Client: The target is the Major tropism determinant N-terminal domain-containing protein, possibly one domain of it.
Target sequence: MGPWKPITTEAALGVNTGAASNVSSSRYVRLFNTAAVGTEHLVTLEQSGGTDIGTFTLDGQQEAIIQKDPSDQLFAANAAVMAVGVAINSN
Starting antibody Fv, heavy chain H: and light chain L:, each numbered sequentially as shown: VH: QVQLVQSGAEVKKPGASVKVSCKASGYTSTNYVIHWVRQAPGQGLEWMGWINFGDGDTNYAQKFQGRVTMTRDTSISTAYMELSRLRSDDTAVYYCARTRDRGDRDARNAMVYWGQGTLVTVSS VL: DIQMTQSPSSLSASVGDRVTITCRASQSIKDDLNWYQQKPGKAPKLLIYAADKLESGVPSRFSGSGSGTDFTLTISSLQPEDFATYYCQQDYSRQYTFGQGTKVEIK

Folding the sequences together gives this model.
Amino acid sequence: MGPWKPITTEAALGVNTGAASNVSSSRYVRLFNTAAVGTEHLVTLEQSGGTDIGTFTLDGQQEAIIQKDPSDQLFAANAAVMAVGVAINSN
Amino acid sequence: QVQLVQSGAEVKKPGASVKVSCKASGYTSTNYVIHWVRQAPGQGLEWMGWINFGDGDTNYAQKFQGRVTMTRDTSISTAYMELSRLRSDDTAVYYCARTRDRGDRDARNAMVYWGQGTLVTVSS
Amino acid sequence: DIQMTQSPSSLSASVGDRVTITCRASQSIKDDLNWYQQKPGKAPKLLIYAADKLESGVPSRFSGSGSGTDFTLTISSLQPEDFATYYCQQDYSRQYTFGQGTKVEIK
Repeated sequence: MGPWKPITTEAALGVNTGAASNVSSSRYVRLFNTAAVGTEHLVTLEQSGGTDIGTFTLDGQQEAIIQKDPSDQLFAANAAVMAVGVAINSN
Repeated sequence: QVQLVQSGAEVKKPGASVKVSCKASGYTSTNYVIHWVRQAPGQGLEWMGWINFGDGDTNYAQKFQGRVTMTRDTSISTAYMELSRLRSDDTAVYYCARTRDRGDRDARNAMVYWGQGTLVTVSS
Repeated sequence: DIQMTQSPSSLSASVGDRVTITCRASQSIKDDLNWYQQKPGKAPKLLIYAADKLESGVPSRFSGSGSGTDFTLTISSLQPEDFATYYCQQDYSRQYTFGQGTKVEIK
């Protein structure tokens, strides 16, 4: 993974579809689970209308950078999961 | 202690626009959501939309899509709701309401703190 | 949109009564339901969130229950300050909706 640049303000994800965010319409989102190692939280990606696309588990103190369509929205099982929009260069 | 103070009552003619402000005090975070909810005289509560105060993301009720604009100014801790092409049935008290700070681990968008309400009267 | 239907529309009760208000969603909303109290001329006040969690500072005589489509707000012993209108509201969908309200009046 090449270097990345935060381009939005980091904020906790909401915990359901009603609180889901497209993270400033970002195509790339860095997620970080601030919980202790061993405390896993499910992250859900949805279409803007609330239809689920997919899910994955993020362990405590782990990060992931994911790609999505700009309008796709995210929520997590717990607000310990922080999200920030990023820009990525392919190096 | 979180306080939300809204702008004063307004009287508008049909076809005009109104912009209501909601100023927050008593905290330093931007990690919350501001809802706008209206209540016509003698009627129930009607959700209009929300704005994420931190990143400016908006989510509008379908009924108001195309007529409502929600904005915020983080430098003065103020959210705005503008409703255009006003009709007489837009006469209502307009409330702003705020969630808890999302760093609180309960990141639901429940409406915890409420402004005092702003009466907007639309009449010819 | 998810329709929220409250029952009853109004009720009369005496101080000390146990009061039960129901809210039905047109589809499952899991536990994503909130209850608000509104007194005349005042802004609403959050009582219950996530179907059954009591908001800080709310008296313990208030409780919520239910999941899926059927939800209940209970006031175990009605007090004079509890005469108000109560609204349920779902936050399961990004198209948030309120119930029509239940007015609790003095008998």
Every structure and every outcome discussed here is a computed prediction; none has been measured in a laboratory.

Client: The first candidate is L:Y96L, in CDR-L3. Does this variant bind the target less well than the current lead, which for now is the starting design?

Consultant: Yes, far less well, by prediction. In the lead, the L:Y96 side chain hydrogen-bonds to the backbone of target G18, in a loop, and rests against that same glycine. With L:L96, the model settles on no reliable placement against the target. Leucine is greasy and cannot form a side-chain hydrogen bond, which probably contributes. The starting design remains the lead.

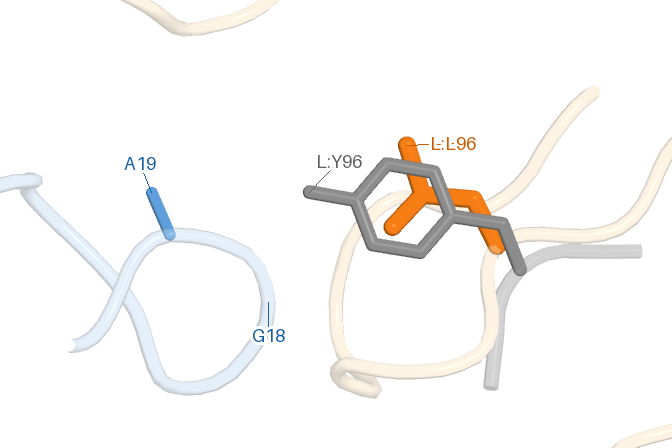
Close-up of L:Y96L with target residues G18 and A19; the old side chain is gray, the new one orange and the target's residues blue. The close-ups each come from a single predicted structure, whose polar contacts are dashed; some don't hold up in repeat predictions, and the text doesn't count them.

Client: Next is H:G54H, in CDR-H2. Relative to the current lead, would it be expected to raise or lower binding to the target?

Consultant: Raise it, most likely, and by a clear margin. H:G54 has no side chain and only grazes target T9. In the model, H:H54 lies against T9 and A11, and its side chain hydrogen-bonds to the backbone of E10. Histidine probably helps by bringing both surface and polarity to a spot where glycine offers little of either. H:H54 is carried forward in the new lead.

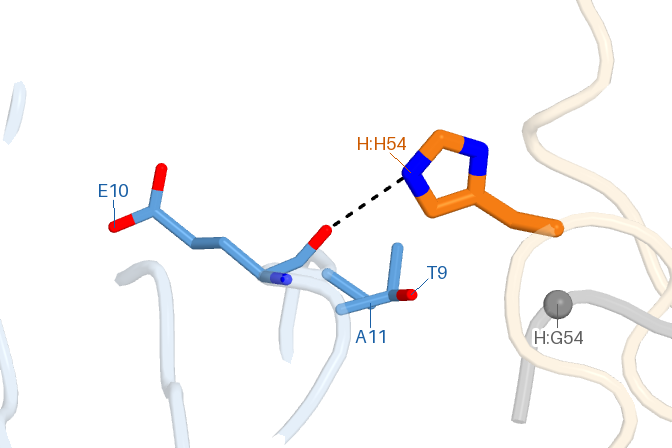
Close-up of H:G54H with target residues T9, E10 and A11.

Client: Back to position 96 of the light chain, now with L:Y96F. Can you tell me whether it improves or worsens binding to the target?

Consultant: It worsens it, and the predicted drop is large. The lead's tyrosine still bonds to the backbone of G18 and sits against it; the phenylalanine version gives no dependable pose. Phenylalanine keeps the aromatic ring and loses only the hydroxyl, so the hydroxyl is probably what matters. That reading also fits L:Y96L, which lacks it too. L:Y96 stays.

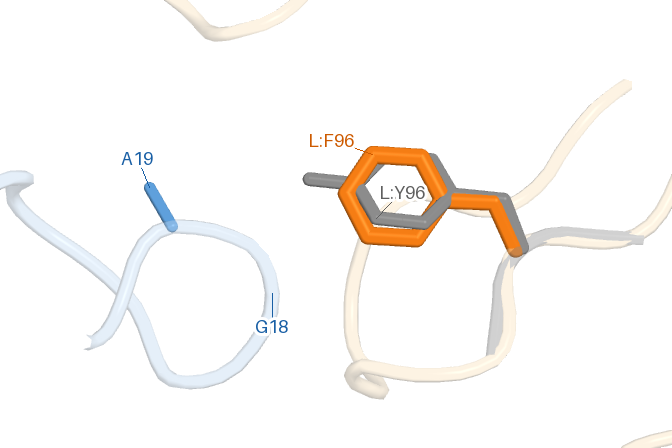
Close-up of L:Y96F, laid onto the earlier design's pose, with target residues G18 and A19.

Client: H:R102K is a substitution in CDR-H3. Assess whether it damages binding to the target.

Consultant: It does; predicted binding suffers. The side chain of H:R102 hydrogen-bonds to the backbone of target A12. H:K102 has only glancing contact with A12, L13, G14, A19 and A79, and the bond is gone. Elsewhere, H:D55 also loses its contact with T9. Lysine keeps the positive charge, so charge alone is probably not enough here. The lead is unchanged.

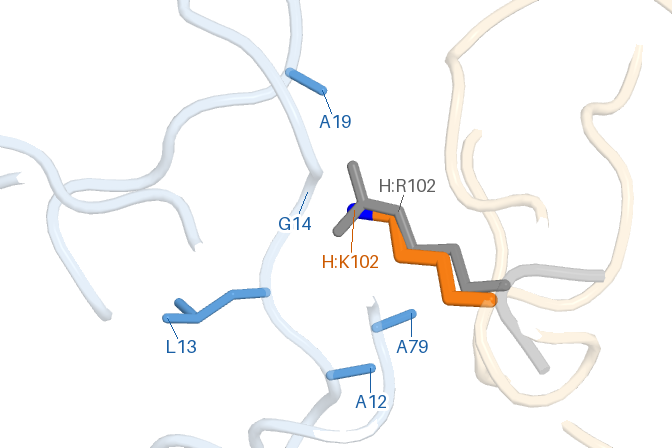
Close-up of H:R102K with target residues A12, L13, G14, A19 and A79.

Client: What is the net effect on binding when the current lead is altered at the same position to give the H:R102S candidate?

Consultant: A large net loss in predicted binding. The arginine's bond to the backbone of A12 is the contact at stake, and with serine the model finds no trustworthy arrangement at all. Serine is polar but much shorter than arginine, so it probably cannot span the same distance. H:R102 is retained.

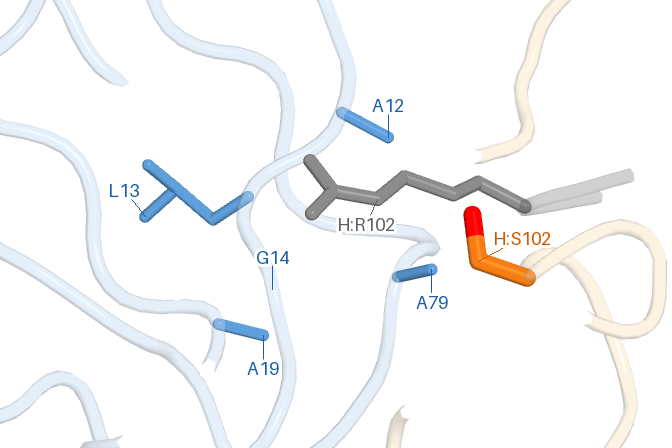
Close-up of H:R102S with target residues A12, L13, G14, A19 and A79.

Client: H:R108M is also in CDR-H3. Could you give me your best estimate of whether it strengthens, weakens or preserves binding to the target?

Consultant: It weakens it severely, by this estimate. That is surprising from the contacts, because H:R108 only brushes target V15 and N16 in the lead. With H:M108, no credible pose emerges. Methionine removes a positive charge, which may matter, but the listed contacts do not show why. The lead keeps H:R108.

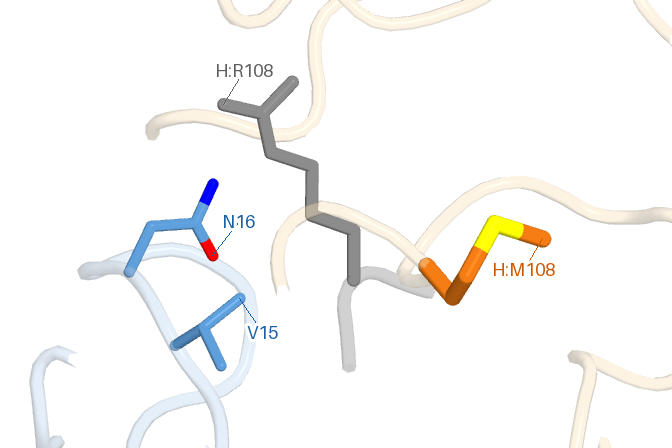
Close-up of H:R108M with target residues V15 and N16.

Client: Now L:R94K, in CDR-L3. Does this variant bind the target less well than the current lead?

Consultant: Yes, less well, according to the prediction. Yet the local picture barely moves: arginine and lysine alike lie against target G18 and A20, and both hydrogen-bond to the backbone of A20 and to Q73, which sits on a strand. The only listed loss is at a distance, where H:D55 no longer rests on T9. These contacts do not really account for the result. L:R94 stays in the lead.

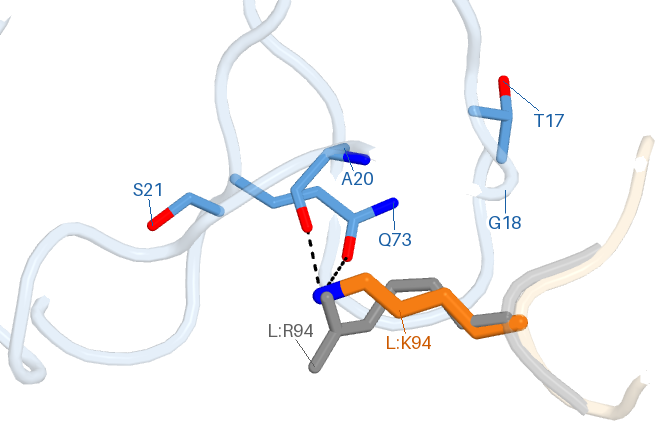
Close-up of L:R94K with target residues T17, G18, A20, S21 and Q73.

Client: Consider L:D91Y, in the same loop. Relative to the current lead, would it be expected to raise or lower binding to the target?

Consultant: Lower it, most likely, and by a lot. L:D91 hydrogen-bonds to target N16 through its own backbone, a contact that other residues could make in principle. With L:Y91, however, the model has no pose it can stand behind. Tyrosine is much bulkier and lacks the negative charge; either change could be unwelcome beside N16. The aspartate is kept.

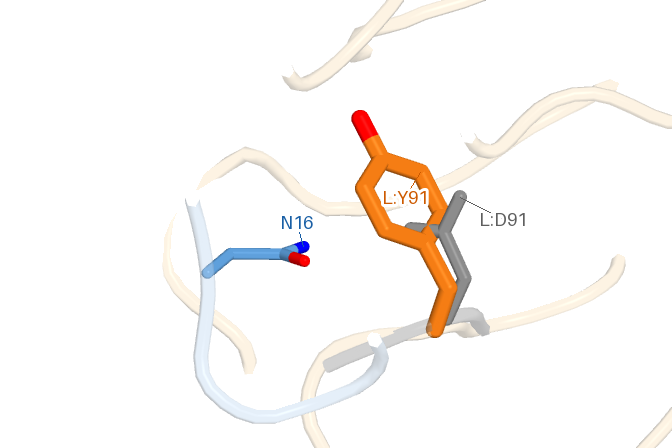
Close-up of L:D91Y, laid onto the earlier design's pose, with target residue N16.

Client: H:R108Q puts a neutral, polar side chain where the arginine is. Can you tell me whether it improves or worsens binding to the target?

Consultant: It worsens it, again by a large predicted margin. The arginine's light touch on V15 and N16 gives way to a variant with no settled pose. Glutamine is polar and methionine is not, but both lack the positive charge, so losing that charge is a plausible common thread. It remains an inference, since the contacts show no partner for the charge. The lead stands.

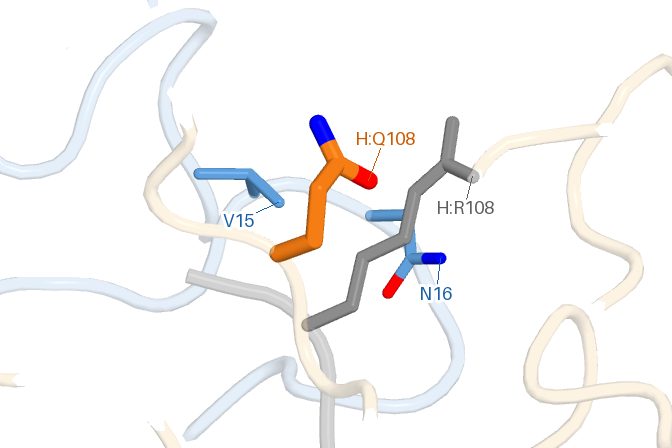
Close-up of H:R108Q with target residues V15 and N16.

Client: H:R102V is a further substitution at position 102. Assess whether it damages binding to the target.

Consultant: It does; predicted binding suffers badly. This time there is a pose. H:V102 nestles against target A12, and H:R108 gains contact with V15. What disappears is the side-chain hydrogen bond to the backbone of A12, which valine cannot make. Extra greasy contact probably does not repay that loss. With lysine, serine and valine all predicted to be inferior, the arginine remains.

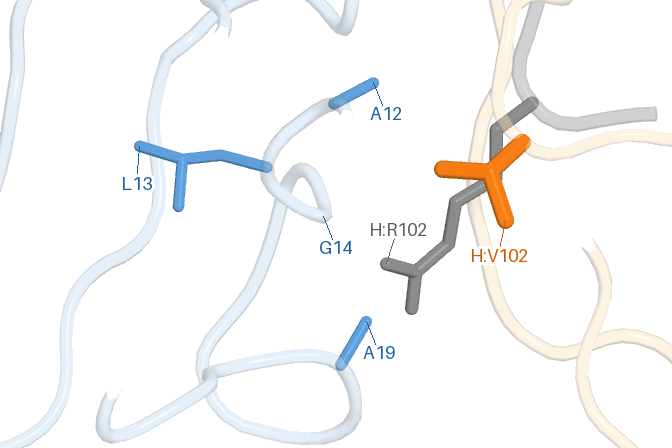
Close-up of H:R102V with target residues A12, L13, G14 and A19.

Client: L:Y92S trims a large aromatic side chain in CDR-L3. What is the net effect on binding when the current lead is altered this way?

Consultant: A clear net gain in predicted binding. In the lead, position 92 pairs with target G18 backbone to backbone, so the tyrosine side chain is not credited with that bond. In this model L:S92 only skims T17 and G18, while the neighboring L:D91 gains a hydrogen bond to N16. The smaller side chain may give its neighbor room, though that is an inference. L:S92 joins H:H54 in the new lead.

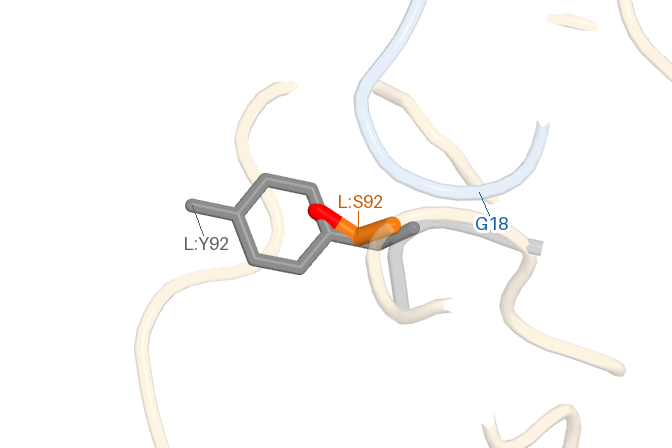
Close-up of L:Y92S with target residue G18.

Client: H:R108Q comes up again, now on the lead that carries L:S92. Could you give me your best estimate of whether it strengthens, weakens or preserves binding to the target?

Consultant: It weakens it greatly, by this estimate, just as on the previous lead. Here the model does give a pose: H:Q108 scarcely meets V15, and H:N109 picks up a hydrogen bond to N16, but H:A107 gives up its contacts with V15 and A79. The loss of arginine's charge may again contribute, and the rest of the loop seems to shift with it. H:R108 is kept.

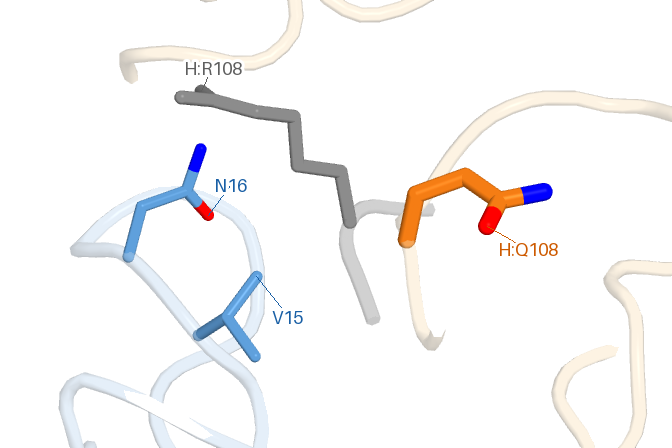
Close-up of H:R108Q on the later lead, with target residues V15 and N16.

Client: H:D55F, in CDR-H2, replaces a charged residue with an aromatic one. Does this variant bind the target less well than the current lead?

Consultant: No, it is predicted to bind better. H:D55 rests on target T9. H:F55 instead sits among A11, V23 and A83, and its backbone hydrogen-bonds to S24. Around it, H:W50 gains a bond to the backbone of G18 and H:D57 one to S21, while H:H54 switches its bond from the backbone of E10 to that of T9. There are costs: H:R102 loses its bond to A12, and L:D32 its packing against N16. A large hydrophobic ring probably suits this alanine- and valine-lined patch better than a charge does. H:F55 is carried forward.

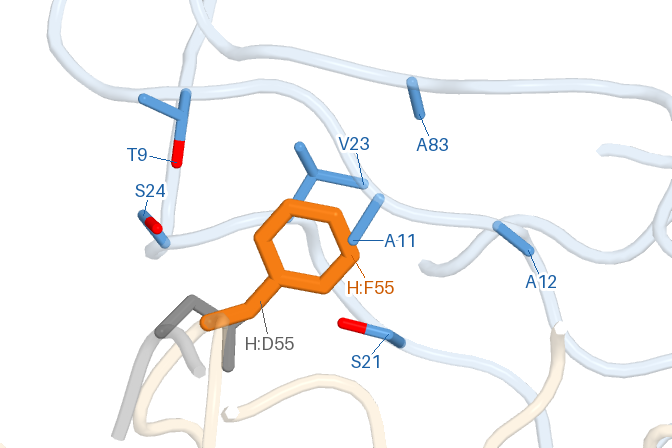
Close-up of H:D55F, the old binder laid onto the new pose, with target residues T9, A11, A12, S21, V23, S24 and A83.

Client: L:R94Q revisits light-chain position 94. Relative to the current lead, would it be expected to raise or lower binding to the target?

Consultant: Neither; it would likely leave binding about the same. L:R94 now lies against T17 and Q73, with side-chain hydrogen bonds to Q73 and to the backbone of A20. L:Q94 keeps the A20 bond, adds one to the backbone of T17 and touches G18, but gives up Q73. Those exchanges plausibly cancel, as glutamine is also a good hydrogen-bonding residue. With no predicted gain, the lead keeps its arginine.

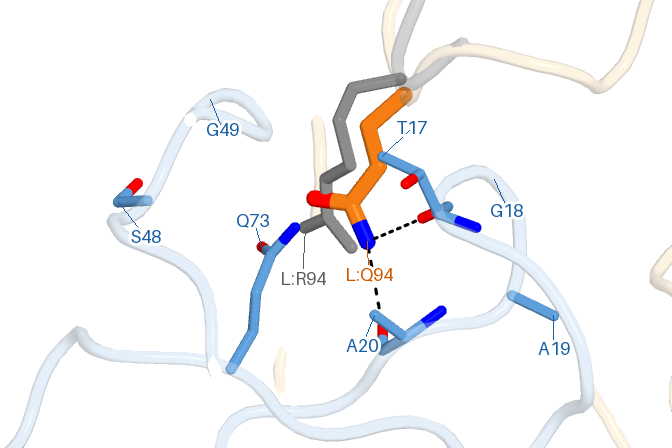
Close-up of L:R94Q with target residues T17, G18, A19, A20, S48, G49 and Q73.

Client: H:N109Y enlarges a side chain in CDR-H3. Can you tell me whether it improves or worsens binding to the target?

Consultant: It worsens it, by prediction. H:N109 sits against target A19. H:Y109 keeps that contact and even adds a side-chain hydrogen bond to the backbone of A19, so the listed contacts do not explain the decline. Tyrosine's extra bulk may carry a cost elsewhere, but that is only a guess. The asparagine stays.

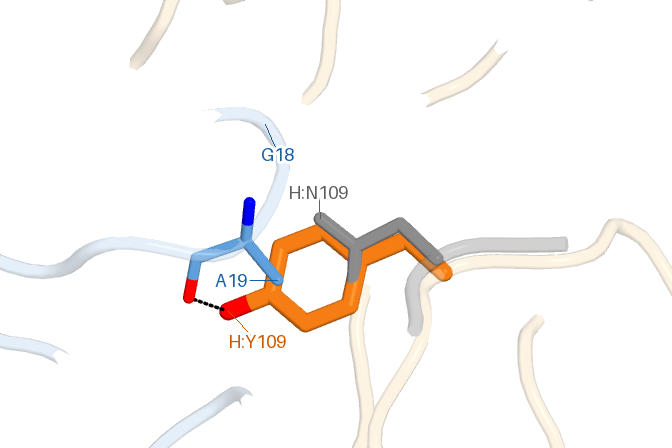
Close-up of H:N109Y with target residues G18 and A19.

Client: Which design is the overall best, then?

Consultant: The one combining H:G54H, L:Y92S and H:D55F, which is predicted to be far better than the starting design, with a confidently modelled interface.
Final design: VH: QVQLVQSGAEVKKPGASVKVSCKASGYTSTNYVIHWVRQAPGQGLEWMGWINFHFGDTNYAQKFQGRVTMTRDTSISTAYMELSRLRSDDTAVYYCARTRDRGDRDARNAMVYWGQGTLVTVSS VL: DIQMTQSPSSLSASVGDRVTITCRASQSIKDDLNWYQQKPGKAPKLLIYAADKLESGVPSRFSGSGSGTDFTLTISSLQPEDFATYYCQQDSSRQYTFGQGTKVEIK

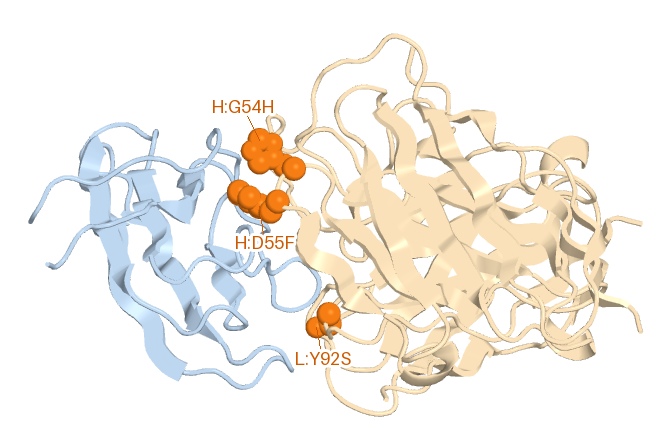
The whole final complex, target pale blue and binder pale orange, with the side chains that differ from the start as orange spheres.

Client: What does this target want from a binder?

Consultant: The predictions favor a binder that reaches into its loops with well-placed polar groups and adds one greasy anchor. In CDR-H2, that means histidine at H:54 beside T9 and A11, and phenylalanine at H:55 against A11, V23 and A83, with H:D57 bonding to S21 and N22. In CDR-L3, keep tyrosine at L:96: both substitutions without its hydroxyl are predicted to fail badly. Keep aspartate at L:91 by N16, and a small serine at L:92. Position L:94 needs a hydrogen-bonding side chain; arginine and glutamine look equivalent on the later lead, while lysine looks worse on an earlier one.

In CDR-H3, avoid replacing the arginine at H:108; methionine and glutamine both do poorly in the predictions, for reasons the contacts leave open. Keep asparagine rather than tyrosine at H:109. Arginine at H:102 outperforms lysine, serine and valine, but those comparisons predate H:F55, whose model no longer shows the A12 bond, so its present importance is uncertain. More broadly, a new contact is no guarantee of a predicted gain: H:V102 and H:Y109 each add one and still fall behind.